# Minibinder mutations against the HopJ type III effector protein

The target is the bacterial HopJ type III effector protein.

Target sequence: MSFTSLDDLKRALEQDPGHIDFADVIALVDAQFSFTATAFANGELQNAAGQNNGSCKLLALGQYLALDKDQTLALFGHYYRDEVLGNPDGSDHGNIRNFMRTGHAGVAFAQFPLLAKA

Starting binder sequence: QLYSNITEKELLRTARFILKWAKESKDPIFFRQIREKVEIYTEIAEERGFSKETKEVLKELKKVVEEN

Modelled complex:
Amino acid sequence: MSFTSLDDLKRALEQDPGHIDFADVIALVDAQFSFTATAFANGELQNAAGQNNGSCKLLALGQYLALDKDQTLALFGHYYRDEVLGNPDGSDHGNIRNFMRTGHAGVAFAQFPLLAKA
Amino acid sequence: QLYSNITEKELLRTARFILKWAKESKDPIFFRQIREKVEIYTEIAEERGFSKETKEVLKELKKVVEEN
Repeated sequence: MSFTSLDDLKRALEQDPGHIDFADVIALVDAQFSFTATAFANGELQNAAGQNNGSCKLLALGQYLALDKDQTLALFGHYYRDEVLGNPDGSDHGNIRNFMRTGHAGVAFAQFPLLAKA
Repeated sequence: QLYSNITEKELLRTARFILKWAKESKDPIFFRQIREKVEIYTEIAEERGFSKETKEVLKELKKVVEEN
């Protein structure tokens, strides 16, 4: 499902969150924001600036839009729905797995990585 | 409500990183976000009875937030 606006994404989160695709959300972020790679904490996981930029973008988008934990997880698409939920004992996708545990409380950025484009 | 599964160890480590970043930052968006986080962390620390060390770090963060 492609998005042309943040409002399109918010409607999809309300109406059909199970069909949101990770790549489409990343494309929306890149279209609507200037991204600065930054260090961020996520529960026990520490991410250096430039590491896990997809997670950096989507966790920041979740905060920017005031999404709850489940709405923010939905942004990760099949990485969350299939690969994480389908393998609950796995060790891949550490940022998704940590966010499931600690939510927004466990996420902090050294600087906010998204600046809305005028 | 406080049902994040964050551990005291994770909370303390994150609070120390935020404190380090707060000493280097002038970004009002950053300070708005850590203000909210300090409130949440303080509530978690009180509800779960976290250590004196953790509460002291949170007190220092609260002071930094109030100064910016």

All structures here are computer models, and all effects on binding are predicted from them rather than measured.

Design 1. Q33N, in the binder's second helix, is predicted to improve binding. Glutamine rests against target F112, whereas the shorter asparagine only grazes it. The reduced contact does not readily explain the gain. This design becomes the parent, the best so far, on which further mutations are made.

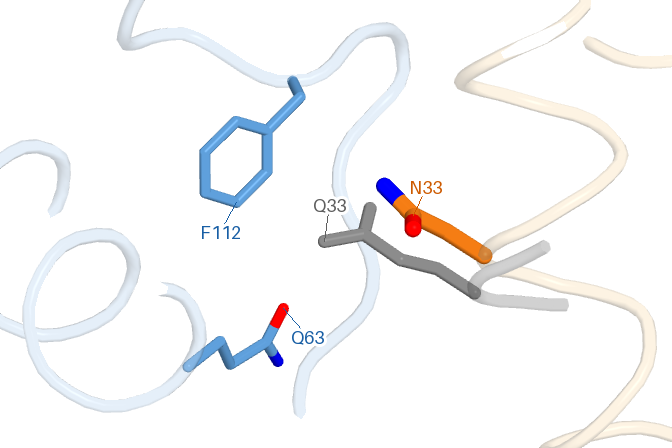
Q33N beside target Q63 and F112, with the old side chain gray, the new one orange and target residues blue. Here and below, any dashes link polar atoms that lie close in one sampled model; the description keeps to bonds found in a majority of the models.

Design 2. With F17H in the first helix and Y41F in the second, computed binding goes down sharply. In the parent, F17 lies across target A39 to A41 and A108 to A110, while Y41 touches target A105 and hydrogen-bonds to its backbone. The variant has no reliable pose. Either the more polar ring at 17 or the missing hydroxyl at 41 could be responsible.

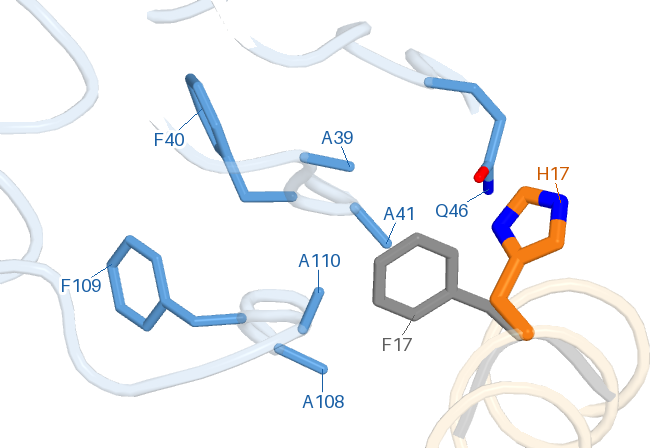
F17H overlaid on the parent's pose, near target A39 to A41 and A108 to A110.

Design 3. F17Q with Y41M gives a large predicted loss. Glutamine puts a polar amide against an alanine-rich target surface, and methionine cannot replace the hydrogen bond to target A105. No dependable complex emerges, and the two effects cannot be separated.

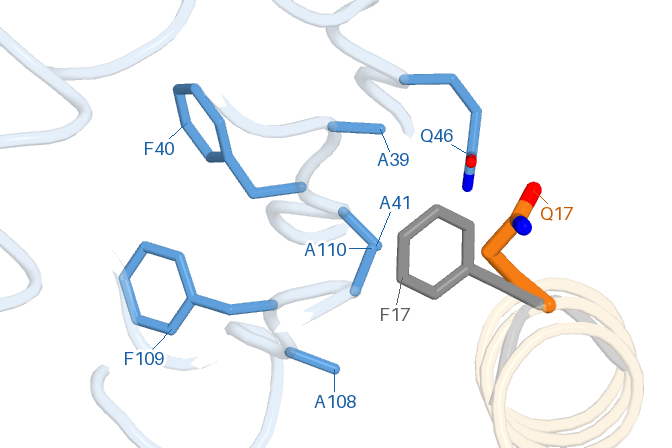
F17Q overlaid on the parent's pose, near target A41, Q46 and A108.

Design 4. K37Q, in the second helix, is predicted to impair binding severely. The parent's lysine hydrogen-bonds to the backbone of target H104 and V107. Shorter, neutral glutamine may serve that site poorly in this parent, but the variant's placement is too uncertain to tell.

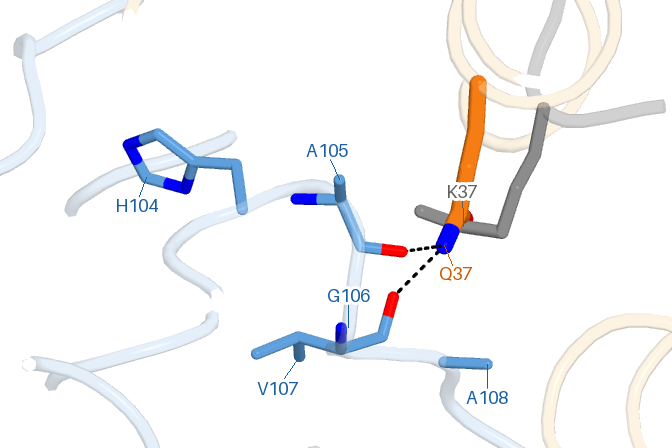
K37Q beside target H104 to A108.

Design 5. I18Y, in the first helix, is expected to hurt binding greatly. Isoleucine sits against target A108, a small nonpolar residue. The variant finds no convincing pose, perhaps because a tyrosine ring is too bulky here.

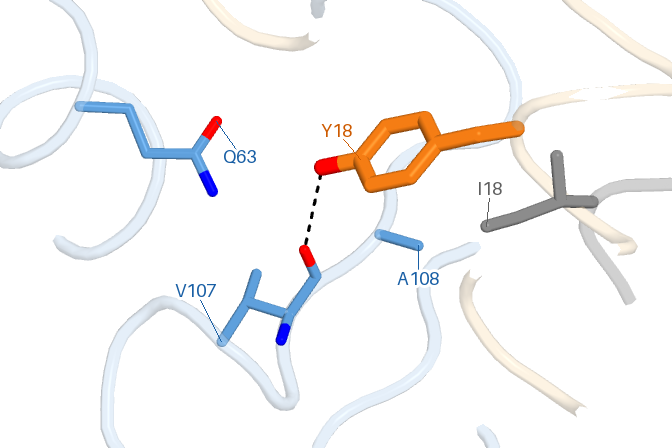
I18Y with target Q63, V107 and A108.

Design 6. F30I, in the second helix, sends computed binding far down. Phenylalanine covers target A110 in the parent, and with isoleucine the binder cannot be placed reliably. The shorter, branched side chain is still hydrophobic, so the ring's reach or flat shape probably matters.

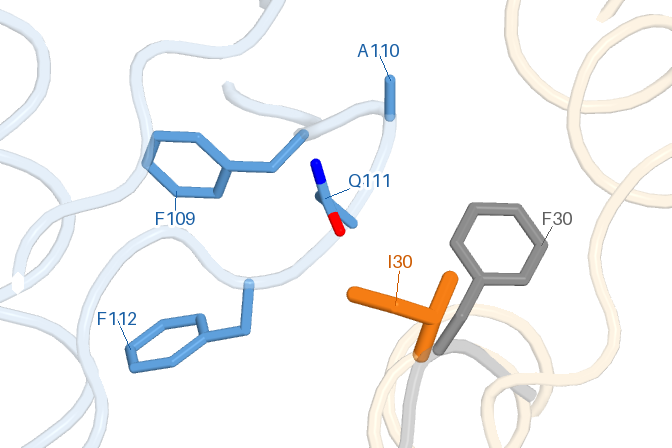
F30I superimposed on the parent's pose, beside target F109 to F112.

Design 7. K37R, together with N68Q at the binder's C-terminus, brings a large predicted loss. The resulting pose is uncertain. N68 has no lasting target contact, so suspicion falls on arginine's broad tip fitting poorly where lysine meets the backbone of target H104 and V107, although neither mutation is tested alone.

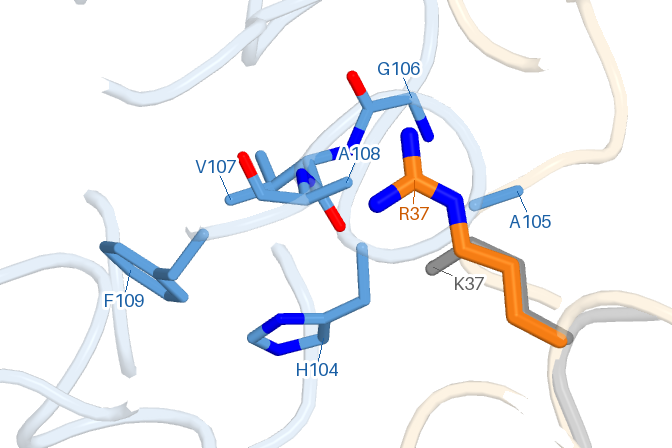
K37R superimposed on the parent's pose, beside target H104 to F109.

Design 8. I18R is predicted to diminish binding strongly. A long, charged side chain replaces the nonpolar contact with target A108, and no clear binding mode remains. Taken with I18Y, this suggests that the site prefers a compact hydrophobic residue.

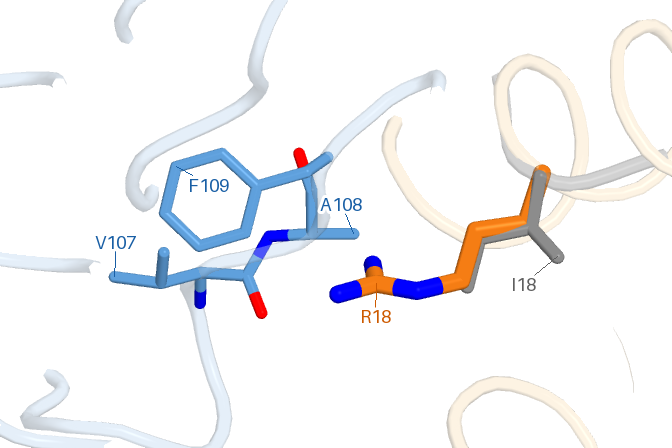
I18R overlaid on the parent's pose, near target V107 to F109.

Design 9. With N5D, in the binder's N-terminal loop, computed binding goes up. The backbone-to-backbone hydrogen bond with target R101 persists, and D5 also leans against R101 and adds a hydrogen bond to it through its own backbone. The negative charge may help draw the loop toward the arginine, though no salt bridge is seen. This design is the new parent.

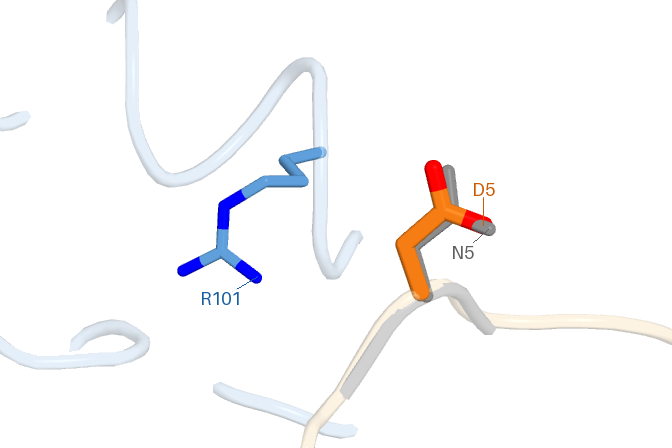
N5D next to target R101.

Design 10. N33Y is predicted to impair binding. Asparagine only brushes target Q63 and F112, while tyrosine presses against both, reaches target F109 and hydrogen-bonds to the backbone of target V107. Binder F30 also gains contact with target Q111. These added contacts do not account for the loss, and the parent keeps N33.

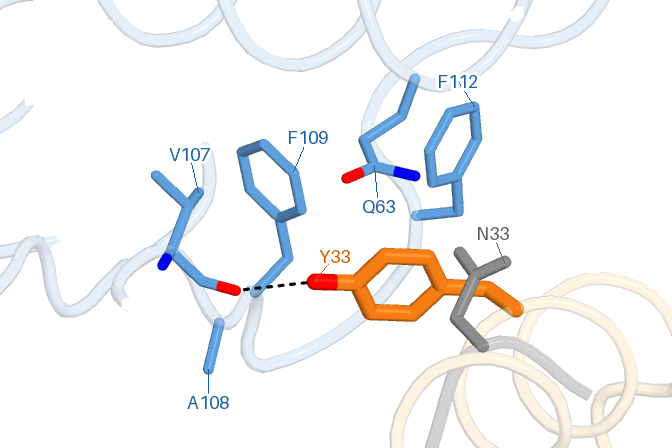
N33Y among target Q63, V107, F109 and F112.

Design 11. N33Y combined with K37Q is predicted to boost binding. Y33 lies against target Q63 and F112. Q37 hydrogen-bonds to the backbone of target A105 and V107, where lysine bonded to H104 and V107 and touched A108. Each mutation alone was unfavorable (K37Q in an earlier parent), so they appear to depend on each other. Tyrosine no longer bonds to target V107 as it did in design 10, and may share the site more comfortably with glutamine. Both mutations join N5D in the new parent.

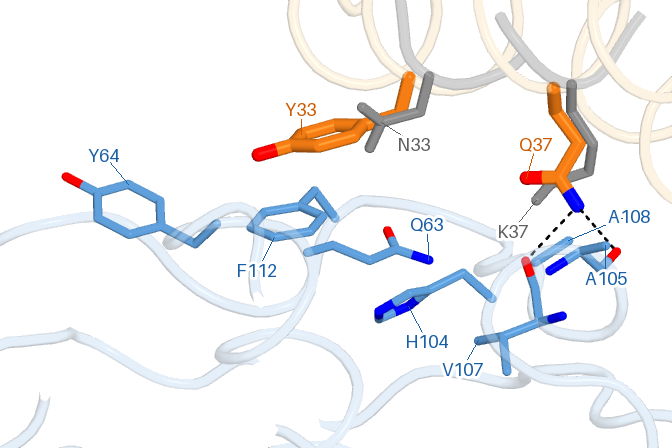
N33Y and K37Q with target Q63, H104, A105, V107 and F112.

Design 12. D5T with R13K produces a steep drop in computed binding. In the parent, D5 engages target R101, and R13 in the first helix hydrogen-bonds to the backbone of target E44. Threonine removes a negative charge, while lysine keeps a positive one but has less reach than arginine. With no trustworthy pose, either could be the cause.

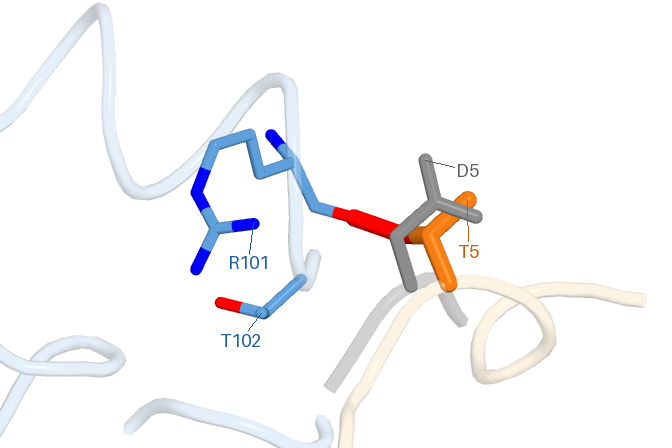
D5T near target R101 and T102.

Design 13. I29P, early in the second helix, is expected to hurt binding badly. Isoleucine makes a hydrophobic contact with target F112, and the variant has no well-defined pose. Proline probably gives up that contact and may also distort the local backbone.

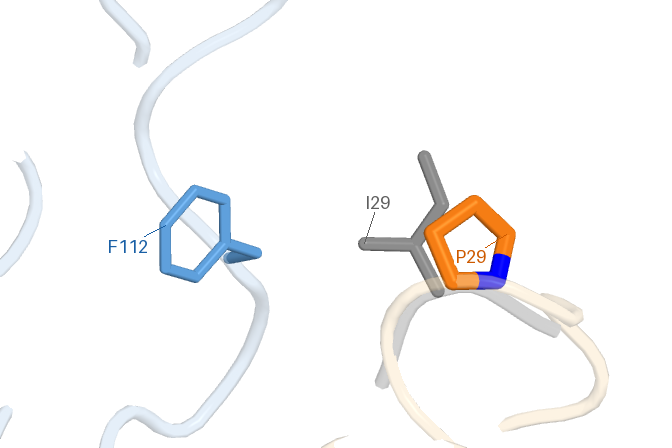
I29P superimposed on the parent's pose, beside target F112.

Design 14. T14V, in the first helix, gives a large predicted loss. Threonine lightly touches target A41, G43 and A108, while valine settles against A41. Elsewhere, the added hydrogen bond from binder D5's backbone to target R101 disappears, as does the one from binder E10 to the backbone of target E44. Swapping a hydroxyl for a methyl may shift the binder enough to disturb these polar contacts.

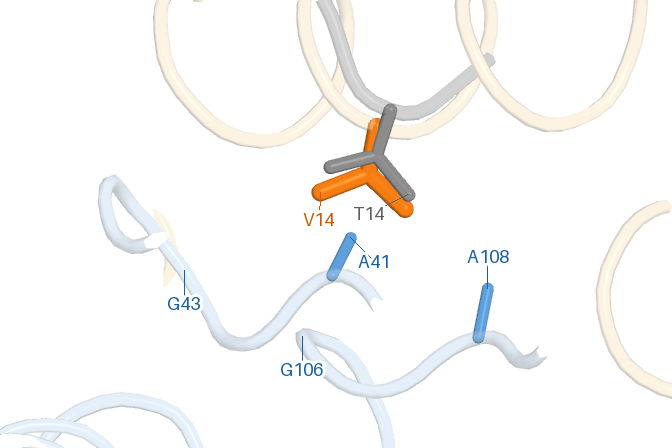
T14V with target A41, G43, G106 and A108.

Design 15. A15L, also in the first helix, takes computed binding down heavily. Alanine has no persistent target contact, so the interface offers no direct explanation, and the variant's pose is unresolved. The larger leucine might disrupt the binder's own packing.

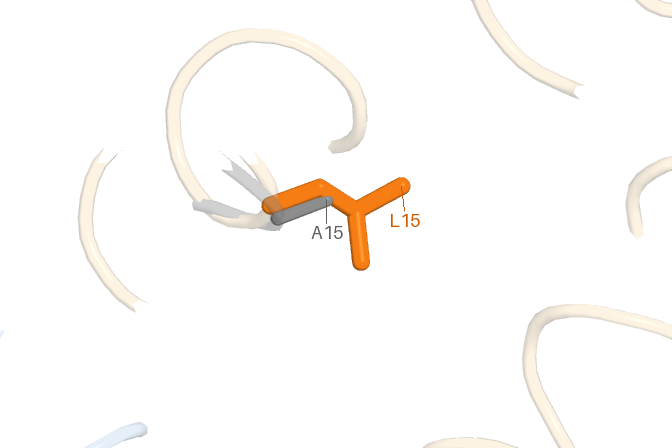
A15L overlaid on the parent's pose, with no target residue close enough to draw.

Design 16. Y33L with I40G, both in the second helix, is predicted to diminish binding. Leucine retains contact with target Q63 and F112, while glycine loses isoleucine's faint touch on target A105. Binder F17 moves from target Q46 to A108, F109 and A110, and binder W21 loses target A108 and F109. This rearrangement, or glycine's tendency to loosen a helix, may underlie the loss; neither mutation is isolated.

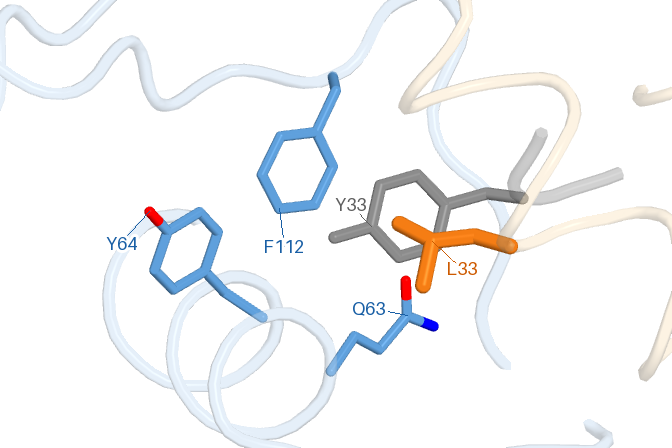
Y33L beside target Q63, Y64 and F112.

Design 17. E10K with I18L, both in the first helix, causes a major predicted loss. Binder E10 forms a salt bridge with target R101, rests on target G43 and E44, and hydrogen-bonds to the E44 backbone despite the nearby like charge. Lysine would relieve that repulsion but oppose R101, and leucine could alter the fit against target A108. The variant docks too uncertainly to show which matters.

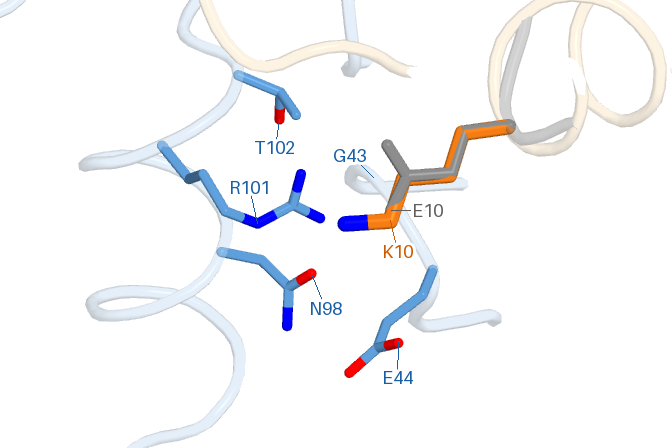
E10K overlaid on the parent's pose, near target G43, E44 and R101.

Design 18. W21L, in the first helix, is predicted to impair binding greatly. Tryptophan spans target A108, F109 and A110, at the end of a strand. Leucine yields no credible pose, probably because it cannot cover the same surface.

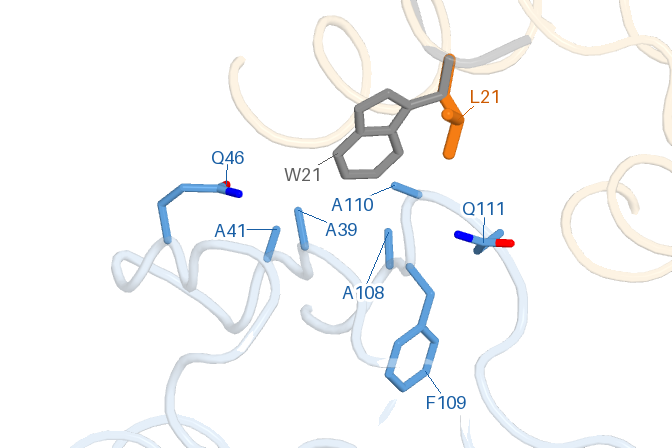
W21L superimposed on the parent's pose, near target A108 to Q111.

Design 19. With S4Y, in the N-terminal loop, computed binding goes far down. Serine hydrogen-bonds to the backbone of target T102, whereas tyrosine loses that bond and lies against target A105. The new contact apparently cannot make up for a short polar anchor.

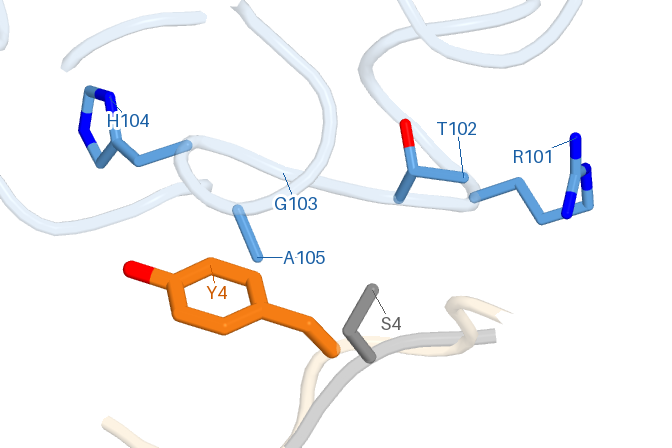
S4Y beside target R101 to A105.

The best overall is design 11, which differs from the start by N5D, Q33Y and K37Q. It has a confidently modelled interface and a large predicted gain in binding over the starting binder.

Final binder sequence: QLYSDITEKELLRTARFILKWAKESKDPIFFRYIREQVEIYTEIAEERGFSKETKEVLKELKKVVEEN

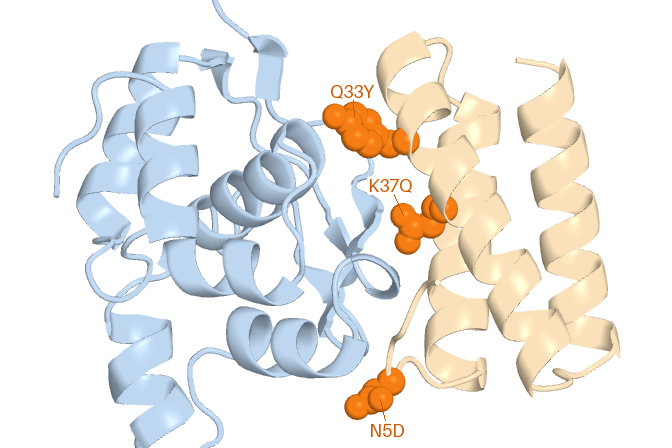
The final complex, with the target pale blue, the binder pale orange and side chains that differ from the start as orange spheres.

The predictions favor a binder that hydrogen-bonds to this target's exposed backbone. A small polar residue suits binder position 4, against target T102. Acidic residues suit positions 5 and 10, near target R101, with binder E10 and R13 reaching the backbone of target E44. Binder Q37 and Y41 supply polar groups to the target backbone around A105 and V107. Glutamine at 37 and tyrosine at 33, which covers target Q63 and F112, are favored as a pair, though neither is favored alone.

Along target A108 to F112, the predictions favor closely fitted hydrophobic side chains: isoleucine at binder positions 18 and 29, tryptophan at 21 and phenylalanine at 30. Binder F17 and Y41 also appear worth keeping, although they are only changed together. The models disfavor smaller aliphatic replacements at 21 and 30, bulky residues at 4, 15 and 18, valine at 14 and proline at 29.